Interviewer: The target is a DUF1203 domain-containing protein from Roseobacteraceae.

Its sequence: MSYRITGLSPAPFTSLFGLSDAALAAQGAERVIADAPNCYPDRITMRDAEVGESLLLLNYQHQPASSPYQSSHAIFVLEGAETTYCAIDEIPPVMSHRLLSLRGFNAVDKIEDGRVVPGAEADATIRDMLDNDKIRYIHAHNAGHGCYAGLIERG

The starting minibinder: MTEAEFIAEMRRRFPKMSKREEKYAKRFFRFLKRMEPGISSRELIRRGAKLYRIFGRGGFVRQLRRFFARARRRRSRRRSRYDF

Modelled complex:
Amino acid sequence: MSYRITGLSPAPFTSLFGLSDAALAAQGAERVIADAPNCYPDRITMRDAEVGESLLLLNYQHQPASSPYQSSHAIFVLEGAETTYCAIDEIPPVMSHRLLSLRGFNAVDKIEDGRVVPGAEADATIRDMLDNDKIRYIHAHNAGHGCYAGLIERG
Amino acid sequence: MTEAEFIAEMRRRFPKMSKREEKYAKRFFRFLKRMEPGISSRELIRRGAKLYRIFGRGGFVRQLRRFFARARRRRSRRRSRYDF
Repeated sequence: MSYRITGLSPAPFTSLFGLSDAALAAQGAERVIADAPNCYPDRITMRDAEVGESLLLLNYQHQPASSPYQSSHAIFVLEGAETTYCAIDEIPPVMSHRLLSLRGFNAVDKIEDGRVVPGAEADATIRDMLDNDKIRYIHAHNAGHGCYAGLIERG
Repeated sequence: MTEAEFIAEMRRRFPKMSKREEKYAKRFFRFLKRMEPGISSRELIRRGAKLYRIFGRGGFVRQLRRFFARARRRRSRRRSRYDF
């Protein structure tokens, strides 16, 4: 079986690109320029920002369902990103160098299965989780701080 | 690429760049060269130009001031662990 990993669409964020700091703050967002490699994971292109690139830090409701698992967390999106990451049977580098919490959700948006795995070893775990027909989609989170990292589906 | 070449290219792309903006572009150039000594000329220009374009004439200096303050705090926290 195949799986697909998908980043966020840039569309909800494009109105924030290029705004002043005051306008960003009025919408609960903050601009950050990356000052070190591998520290600023972008959720649209699914890569870490390079030193000197601009990102927006904002609250994102990654699980909007009317269930006890409804939740949001701070994420980075790369300012000016245009193309959503999408790949079949491939773990993006932004995930592969981090420890992941994989949360398998069922048809009523509740966690059916949860695994913690190094991103470099996640391929087999994702396939094993998706062999369970009760799992409709997986949310990956970075296990340390708990931030939403990406959507994984049967592909 | 040298600092002078970088600034010349930035001024060519952004003719209205002020002296104060140029000062901060020089600091940004030096920071990137320190963090990534092998960075290509193309990549240096790409990052500098994109950053200036996003912030425009009024925001470039302010954003780089925040950037350098943040980078200094990260460096300072590491050094404090070894300053006994």

Designer: All the structures and binding effects here come from computation, so they are predictions rather than experimental findings.

Interviewer: The first trial gives the binder glutamine in place of Met35 and leucine in place of Phe67. Does that make it a weaker binder?

Designer: No, predicted binding is about the same, so the starting design remains the baseline. That design cannot be placed reliably on the target, leaving no old contacts to compare. In the variant, Gln35 in helix 2 hydrogen-bonds to the backbone of target Asp35, and Leu67 in helix 4 rests against target Ile33 and Asp35. These plausible contacts bring no overall gain.

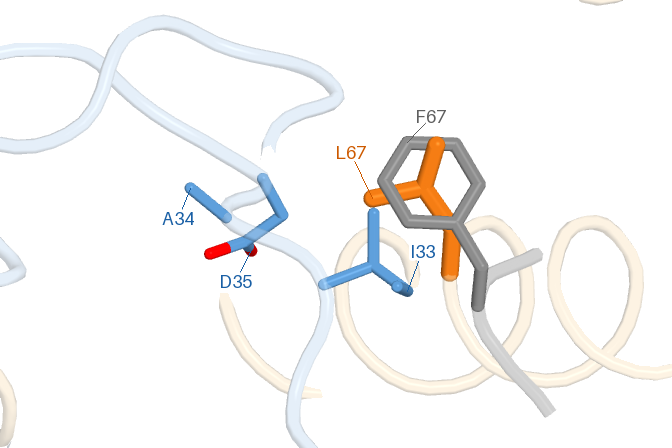
Leucine in place of binder Phe67 near target Ile33, Ala34 and Asp35, with the old side chain gray, the new one orange and the target's residues blue. These views use one predicted model apiece and draw its polar contacts as dashes; the text goes by what most predictions agree on, which may be fewer bonds.

Interviewer: Is a variant with tyrosine in place of Lys50 stronger than the baseline?

Designer: No, it is predicted to be roughly equivalent, and is dropped. From helix 3, the ring only grazes target Gly52, Glu53, Ser54 and Glu79, probably too lightly to help.

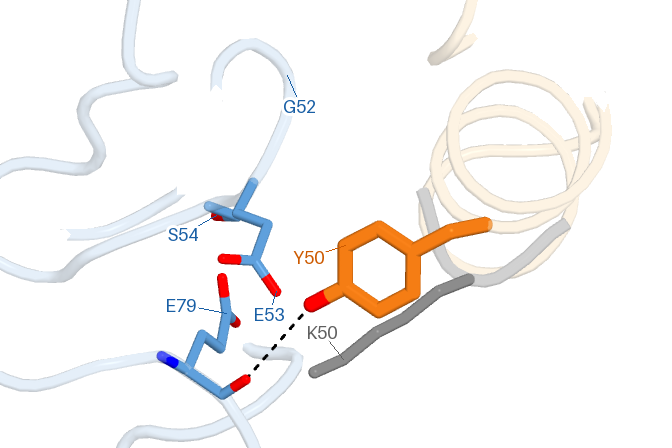
Tyrosine in place of binder Lys50, with target Gly52, Glu53, Ser54 and Glu79.

Interviewer: Does leucine in place of Phe28 reduce affinity?

Designer: No, computed affinity stays about where it is, and so does the baseline. The smaller side chain, in helix 2, finds no lasting contact with the target.

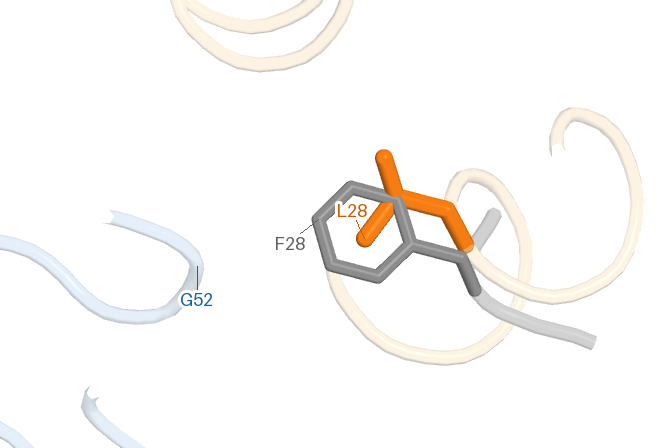
Leucine in place of binder Phe28, with target Gly52.

Interviewer: Is the binder worse with lysine in place of Arg62?

Designer: No, the two are comparable in the predictions, so we keep arginine. The mutation preserves a positive charge in helix 4, and the lysine merely brushes target Asp21.

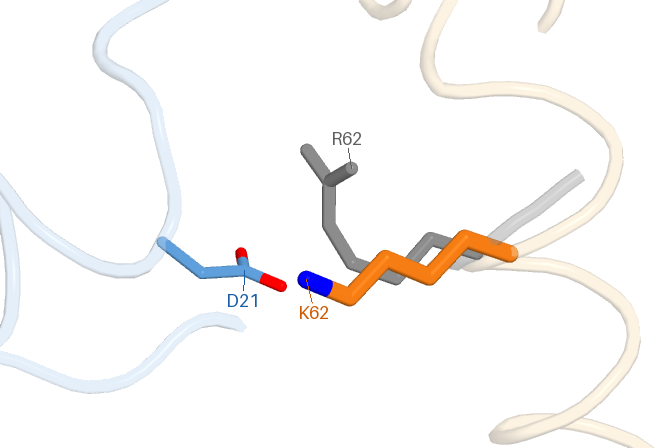
Lysine in place of binder Arg62, with target Asp21.

Interviewer: If we put leucine in place of Glu43, arginine in place of Gln63 and tyrosine in place of Phe67, do we lose affinity?

Designer: Yes, predicted affinity falls, and the baseline stands. Helix 3 loses a negative charge, while helix 4 gains a positive charge and a hydroxyl. Neither design has a dependable position on the target, so contacts cannot explain the loss.

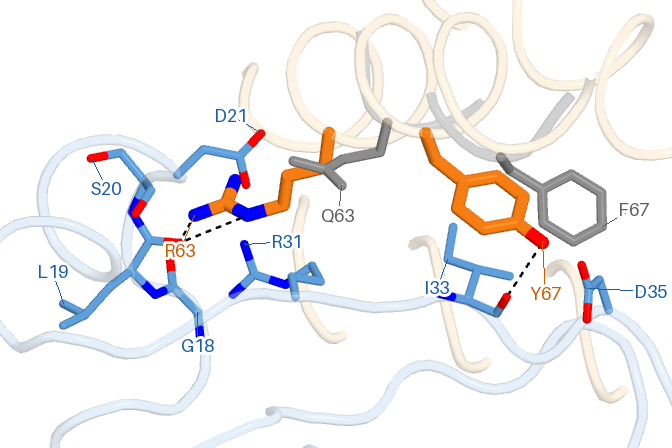
Tyrosine in place of binder Phe67 and arginine in place of Gln63, with target residues including Asp21, Arg31, Ile33 and Asp35.

Interviewer: How does binding change with isoleucine in place of Phe67 and serine in place of Arg74?

Designer: It erodes in the predictions, so neither is kept. Both residues suit a helix less well than those they replace, which might unsettle helix 4, but the binding arrangement is too uncertain to say.

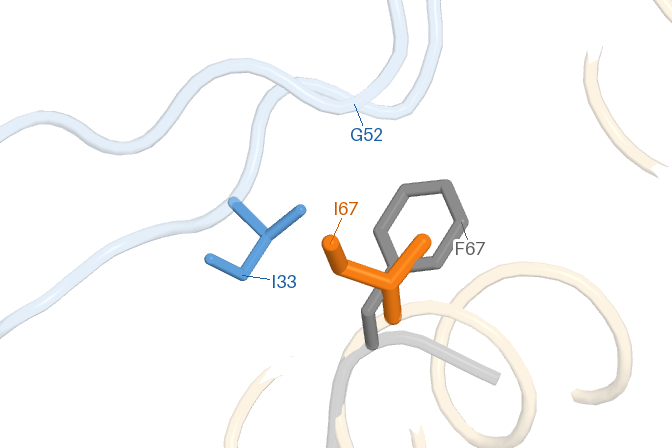
Isoleucine in place of binder Phe67, with the old binder laid onto the new pose and target Ile33 and Gly52 drawn.

Interviewer: Do methionine in place of Phe31, glutamine in place of Arg66 and methionine in place of Phe67 weaken the binder?

Designer: No, modelled binding is essentially unchanged, and we stay with the baseline. Flexible chains replace rings in helices 2 and 4, and a charge disappears. The binder still has no settled placement, so this says little about what those positions prefer.

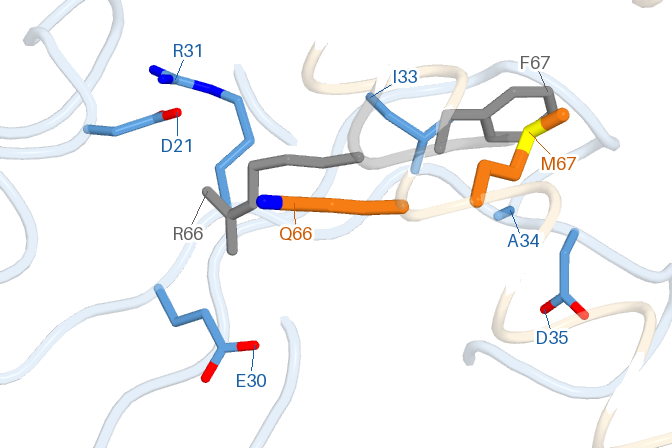
Methionine in place of binder Phe67 and glutamine in place of Arg66, with target residues including Asp21, Arg31, Ile33 and Asp35.

Interviewer: Is it stronger with tyrosine in place of Arg70?

Designer: No, it is predicted to be weaker, and arginine stays. Removing a positive charge from helix 4 could matter against an acidic surface, though there are no trustworthy contacts to confirm it.

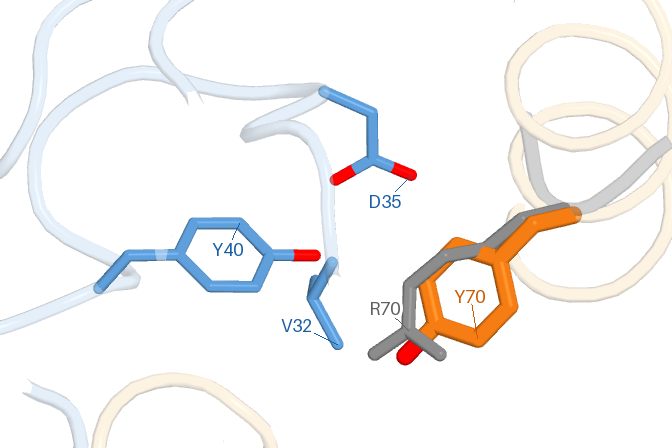
Tyrosine in place of binder Arg70, with target Val32, Asp35 and Tyr40.

Interviewer: Do lysine in place of Phe31 and threonine in place of Arg70 reduce affinity?

Designer: Yes, they lower the computed affinity and are discarded. Arg70 is again replaced, but helix 2 also trades a hydrophobic ring for a charge. With the placement still unresolved, either could be responsible.

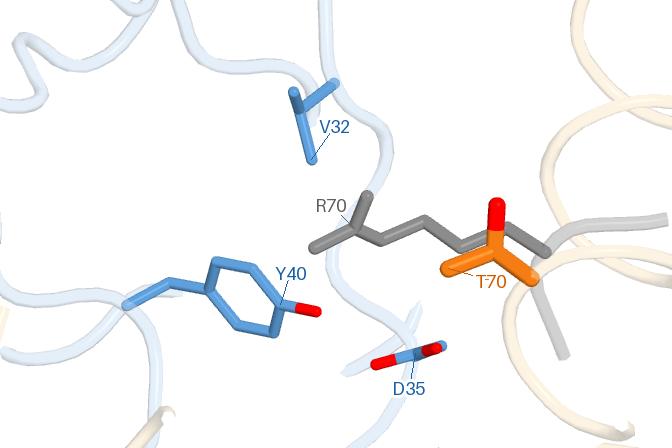
Threonine in place of binder Arg70, with target Val32, Asp35 and Tyr40.

Interviewer: Is a variant with valine in place of Leu32 and glutamate in place of Gly59 worse than the baseline?

Designer: No, it is predicted to bind far better, and becomes the baseline. The binder now takes a defined position. Val32 in helix 2 lightly touches target Val51, and Glu59 in helix 4 lies against target Ser20. Those contacts seem too modest for such a gain. Replacing a flexible glycine may steady the helix, but the two mutations share the credit.

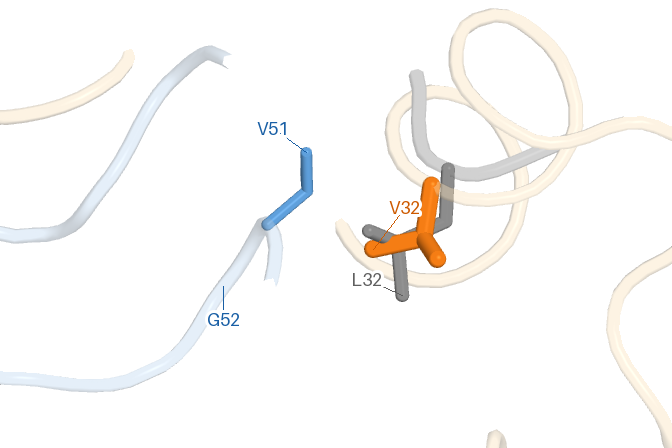
Valine in place of binder Leu32, with target Val51 and Gly52.

Interviewer: If we now put alanine in place of Glu59 and tyrosine in place of Arg70, do we lose affinity?

Designer: Yes, predicted affinity falls sharply, so both are rejected. Ala59 loses the contact with target Ser20. Binder Arg70 gives up a salt bridge to target Glu30, and the tyrosine leans on target Asp35 instead. Elsewhere, binder Gln63 leaves target Arg31, while binder Lys50 gains a hydrogen bond to the backbone of target Glu79. Tyrosine at 70 is also unfavorable alone in the starting design, so the lost charge may contribute, but alanine's share is unknown.

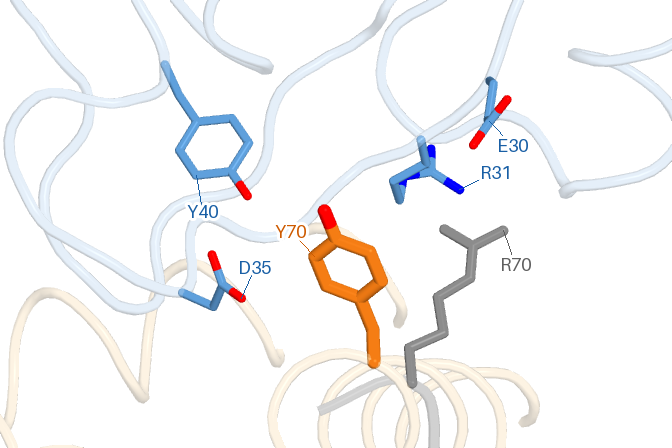
Tyrosine in place of binder Arg70, with target Glu30, Arg31, Asp35 and Tyr40.

Interviewer: What does tyrosine in place of Phe28 do to binding?

Designer: It boosts predicted binding, and this variant is the new baseline. Phenylalanine already lies against target Gly52. Tyrosine keeps that contact and adds a hydrogen bond to the same residue's backbone. Glycine has no side chain to shield its backbone, which probably suits a flat ring tipped with a hydroxyl.

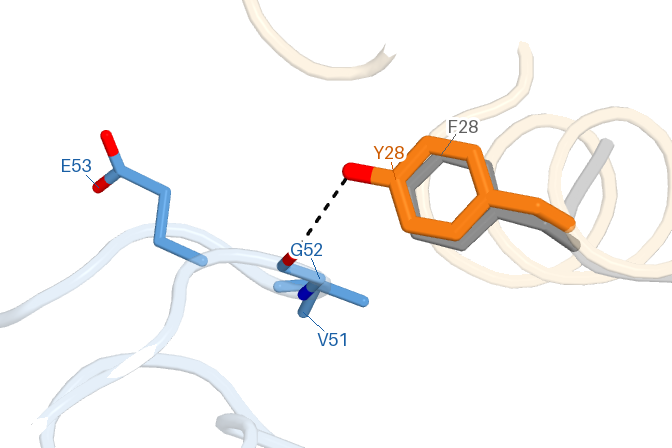
Tyrosine in place of binder Phe28, with target Val51, Gly52 and Glu53.

Interviewer: Do phenylalanine in place of Tyr28, methionine in place of Ile54 and alanine in place of Phe84 make the binder weaker?

Designer: Yes, much weaker in the predictions, and the baseline holds. Phe28 cannot make the hydrogen bond to target Gly52. In helix 3, Ile54 sits against target Glu79 and Gly80, whereas methionine meets target Ser54 and Glu79. At the binder's tail, Phe84 nestles among target Leu57, Phe76, His145 and Cys147, and its backbone hydrogen-bonds to target Arg43 and Asn142. Alanine keeps none of this. Undoing the tyrosine likely explains part of the loss, but the rest cannot be apportioned.

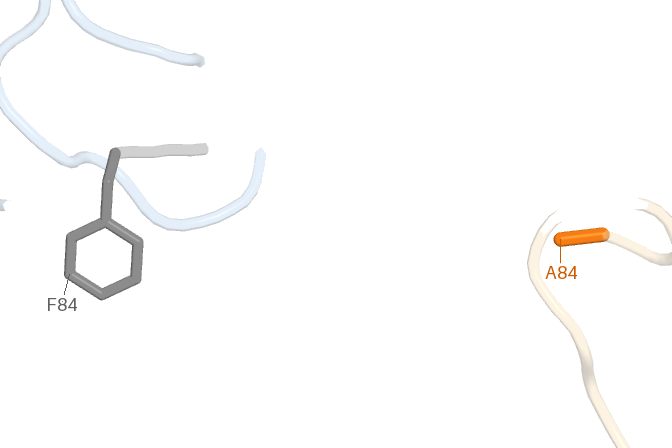
Alanine in place of binder Phe84, with the old binder laid onto the new pose and no target residue close enough to be drawn.

Interviewer: Is a variant with alanine in place of both Phe31 and Phe84 stronger than the baseline?

Designer: No, it is predicted to be weaker, and is set aside. Binder Phe31 covers target Asp35 and Val51, which alanine seems too short to reach. This time Ala84 retains the backbone hydrogen bond to target Arg43 and the contact with target Phe76, but loses the others. Both mutations remove hydrophobic surface, and either could account for the decline.

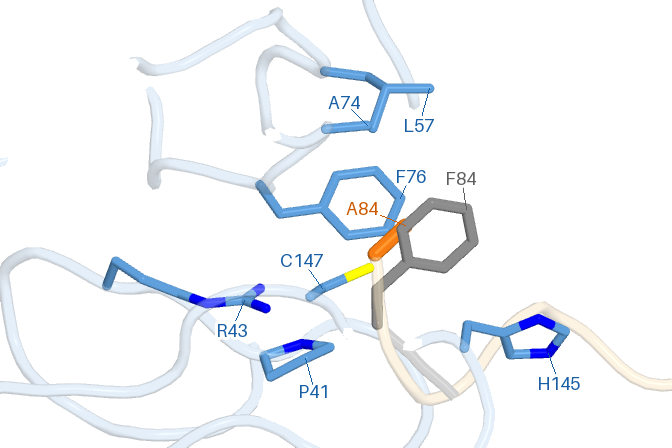
Alanine in place of binder Phe84, with target residues including Arg43, Leu57, Phe76, His145 and Cys147.

Interviewer: Do glutamine in place of Leu51, proline in place of Asp83 and tryptophan in place of Phe84 reduce affinity?

Designer: No, they raise the expected affinity, and all three enter the baseline. Leu51 in helix 3 only skims target Gly52 and Ser54. Glutamine presses against target Glu53 and hydrogen-bonds to both the backbone and side chain of target Ser54, so an amide seems well matched to this polar edge. Nearby, binder Phe55 gains contact with target Ser54. Binder Lys50 leaves target Gly80 and forms a salt bridge with target Glu53, although it also nears the like-charged target Arg47.

Meanwhile the tail lets go. Pro83 loses the aspartate's contacts with target Gly144 and His145, and Trp84 has no stable partner. That suggests the tail's grip is dispensable and Gln51 drives the gain, though it is not tested alone.

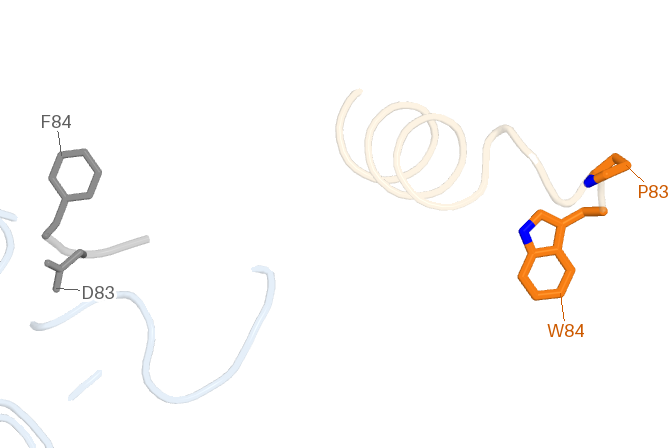
Tryptophan in place of binder Phe84 and proline in place of Asp83, with the old binder laid onto the new pose and no target residue close enough to be drawn.

Interviewer: Is the binder worse with valine in place of Leu64?

Designer: Yes, predicted binding is worse, so leucine stays. From helix 4, Leu64 just reaches target Ile33. Valine loses that touch, and binder Glu59 comes close to the similarly negative target Asp21. The shorter, branched side chain may shift the helix, which could matter more than the faint contact itself.

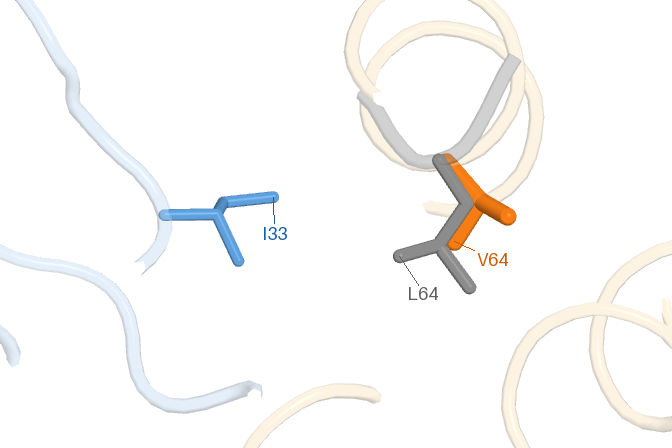
Valine in place of binder Leu64, with target Ile33.

Interviewer: Which design comes out best overall?

Designer: The current baseline, carrying Tyr28, Val32, Gln51, Glu59, Pro83 and Trp84. It is predicted to bind far better than the start, with a confidently modelled interface.

Its sequence: MTEAEFIAEMRRRFPKMSKREEKYAKRYFRFVKRMEPGISSRELIRRGAKQYRIFGRGEFVRQLRRFFARARRRRSRRRSRYPW

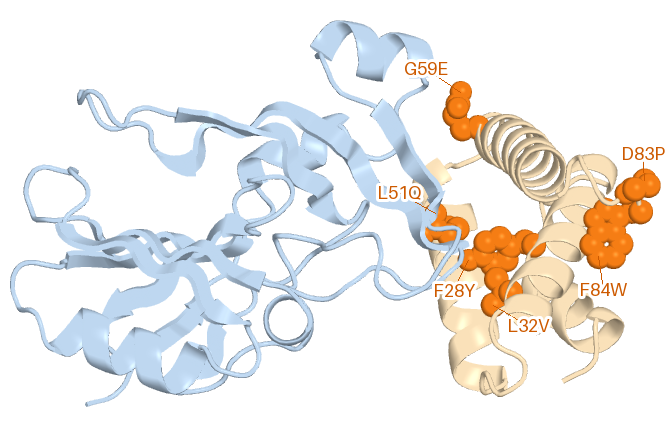
The whole final complex, with the target pale blue, the binder pale orange and the side chains that differ from the start as orange spheres.

Interviewer: What does this target want from a binder?

Designer: The predictions favor hydrophobic cover combined with well-placed hydrogen bonds. In helix 2, binder Tyr28 offers a ring and a hydroxyl to target Gly52, the clearest gain from a single mutation, while binder Phe31 and Met35 cover target Val51. Binder Phe55 and Phe67 supply rings against target Ile33, and binder Ile54 fits against target Glu79 and Gly80. Binder position 51 appears to suit an amide that can bond with target Ser54.

Positive side chains meet the acidic patches: binder Arg47 pairs with target Glu50, binder Lys50 with target Glu53, and binder Arg66 with target Asp21, which also hydrogen-bonds to binder Gln63. Many of these roles rest on modelled contacts alone.

The predictions also favor keeping binder Val32 and Glu59 together, and retaining binder Arg70 even though its salt bridge is not evident in the final model. They argue against shortening binder Leu64, stripping out the interface rings, or crowding like charges, which persist where binder Glu36 nears target Glu50 and binder Lys50 nears target Arg47. The tail's contacts appear optional, with helices 2, 3 and 4 carrying the predicted interface.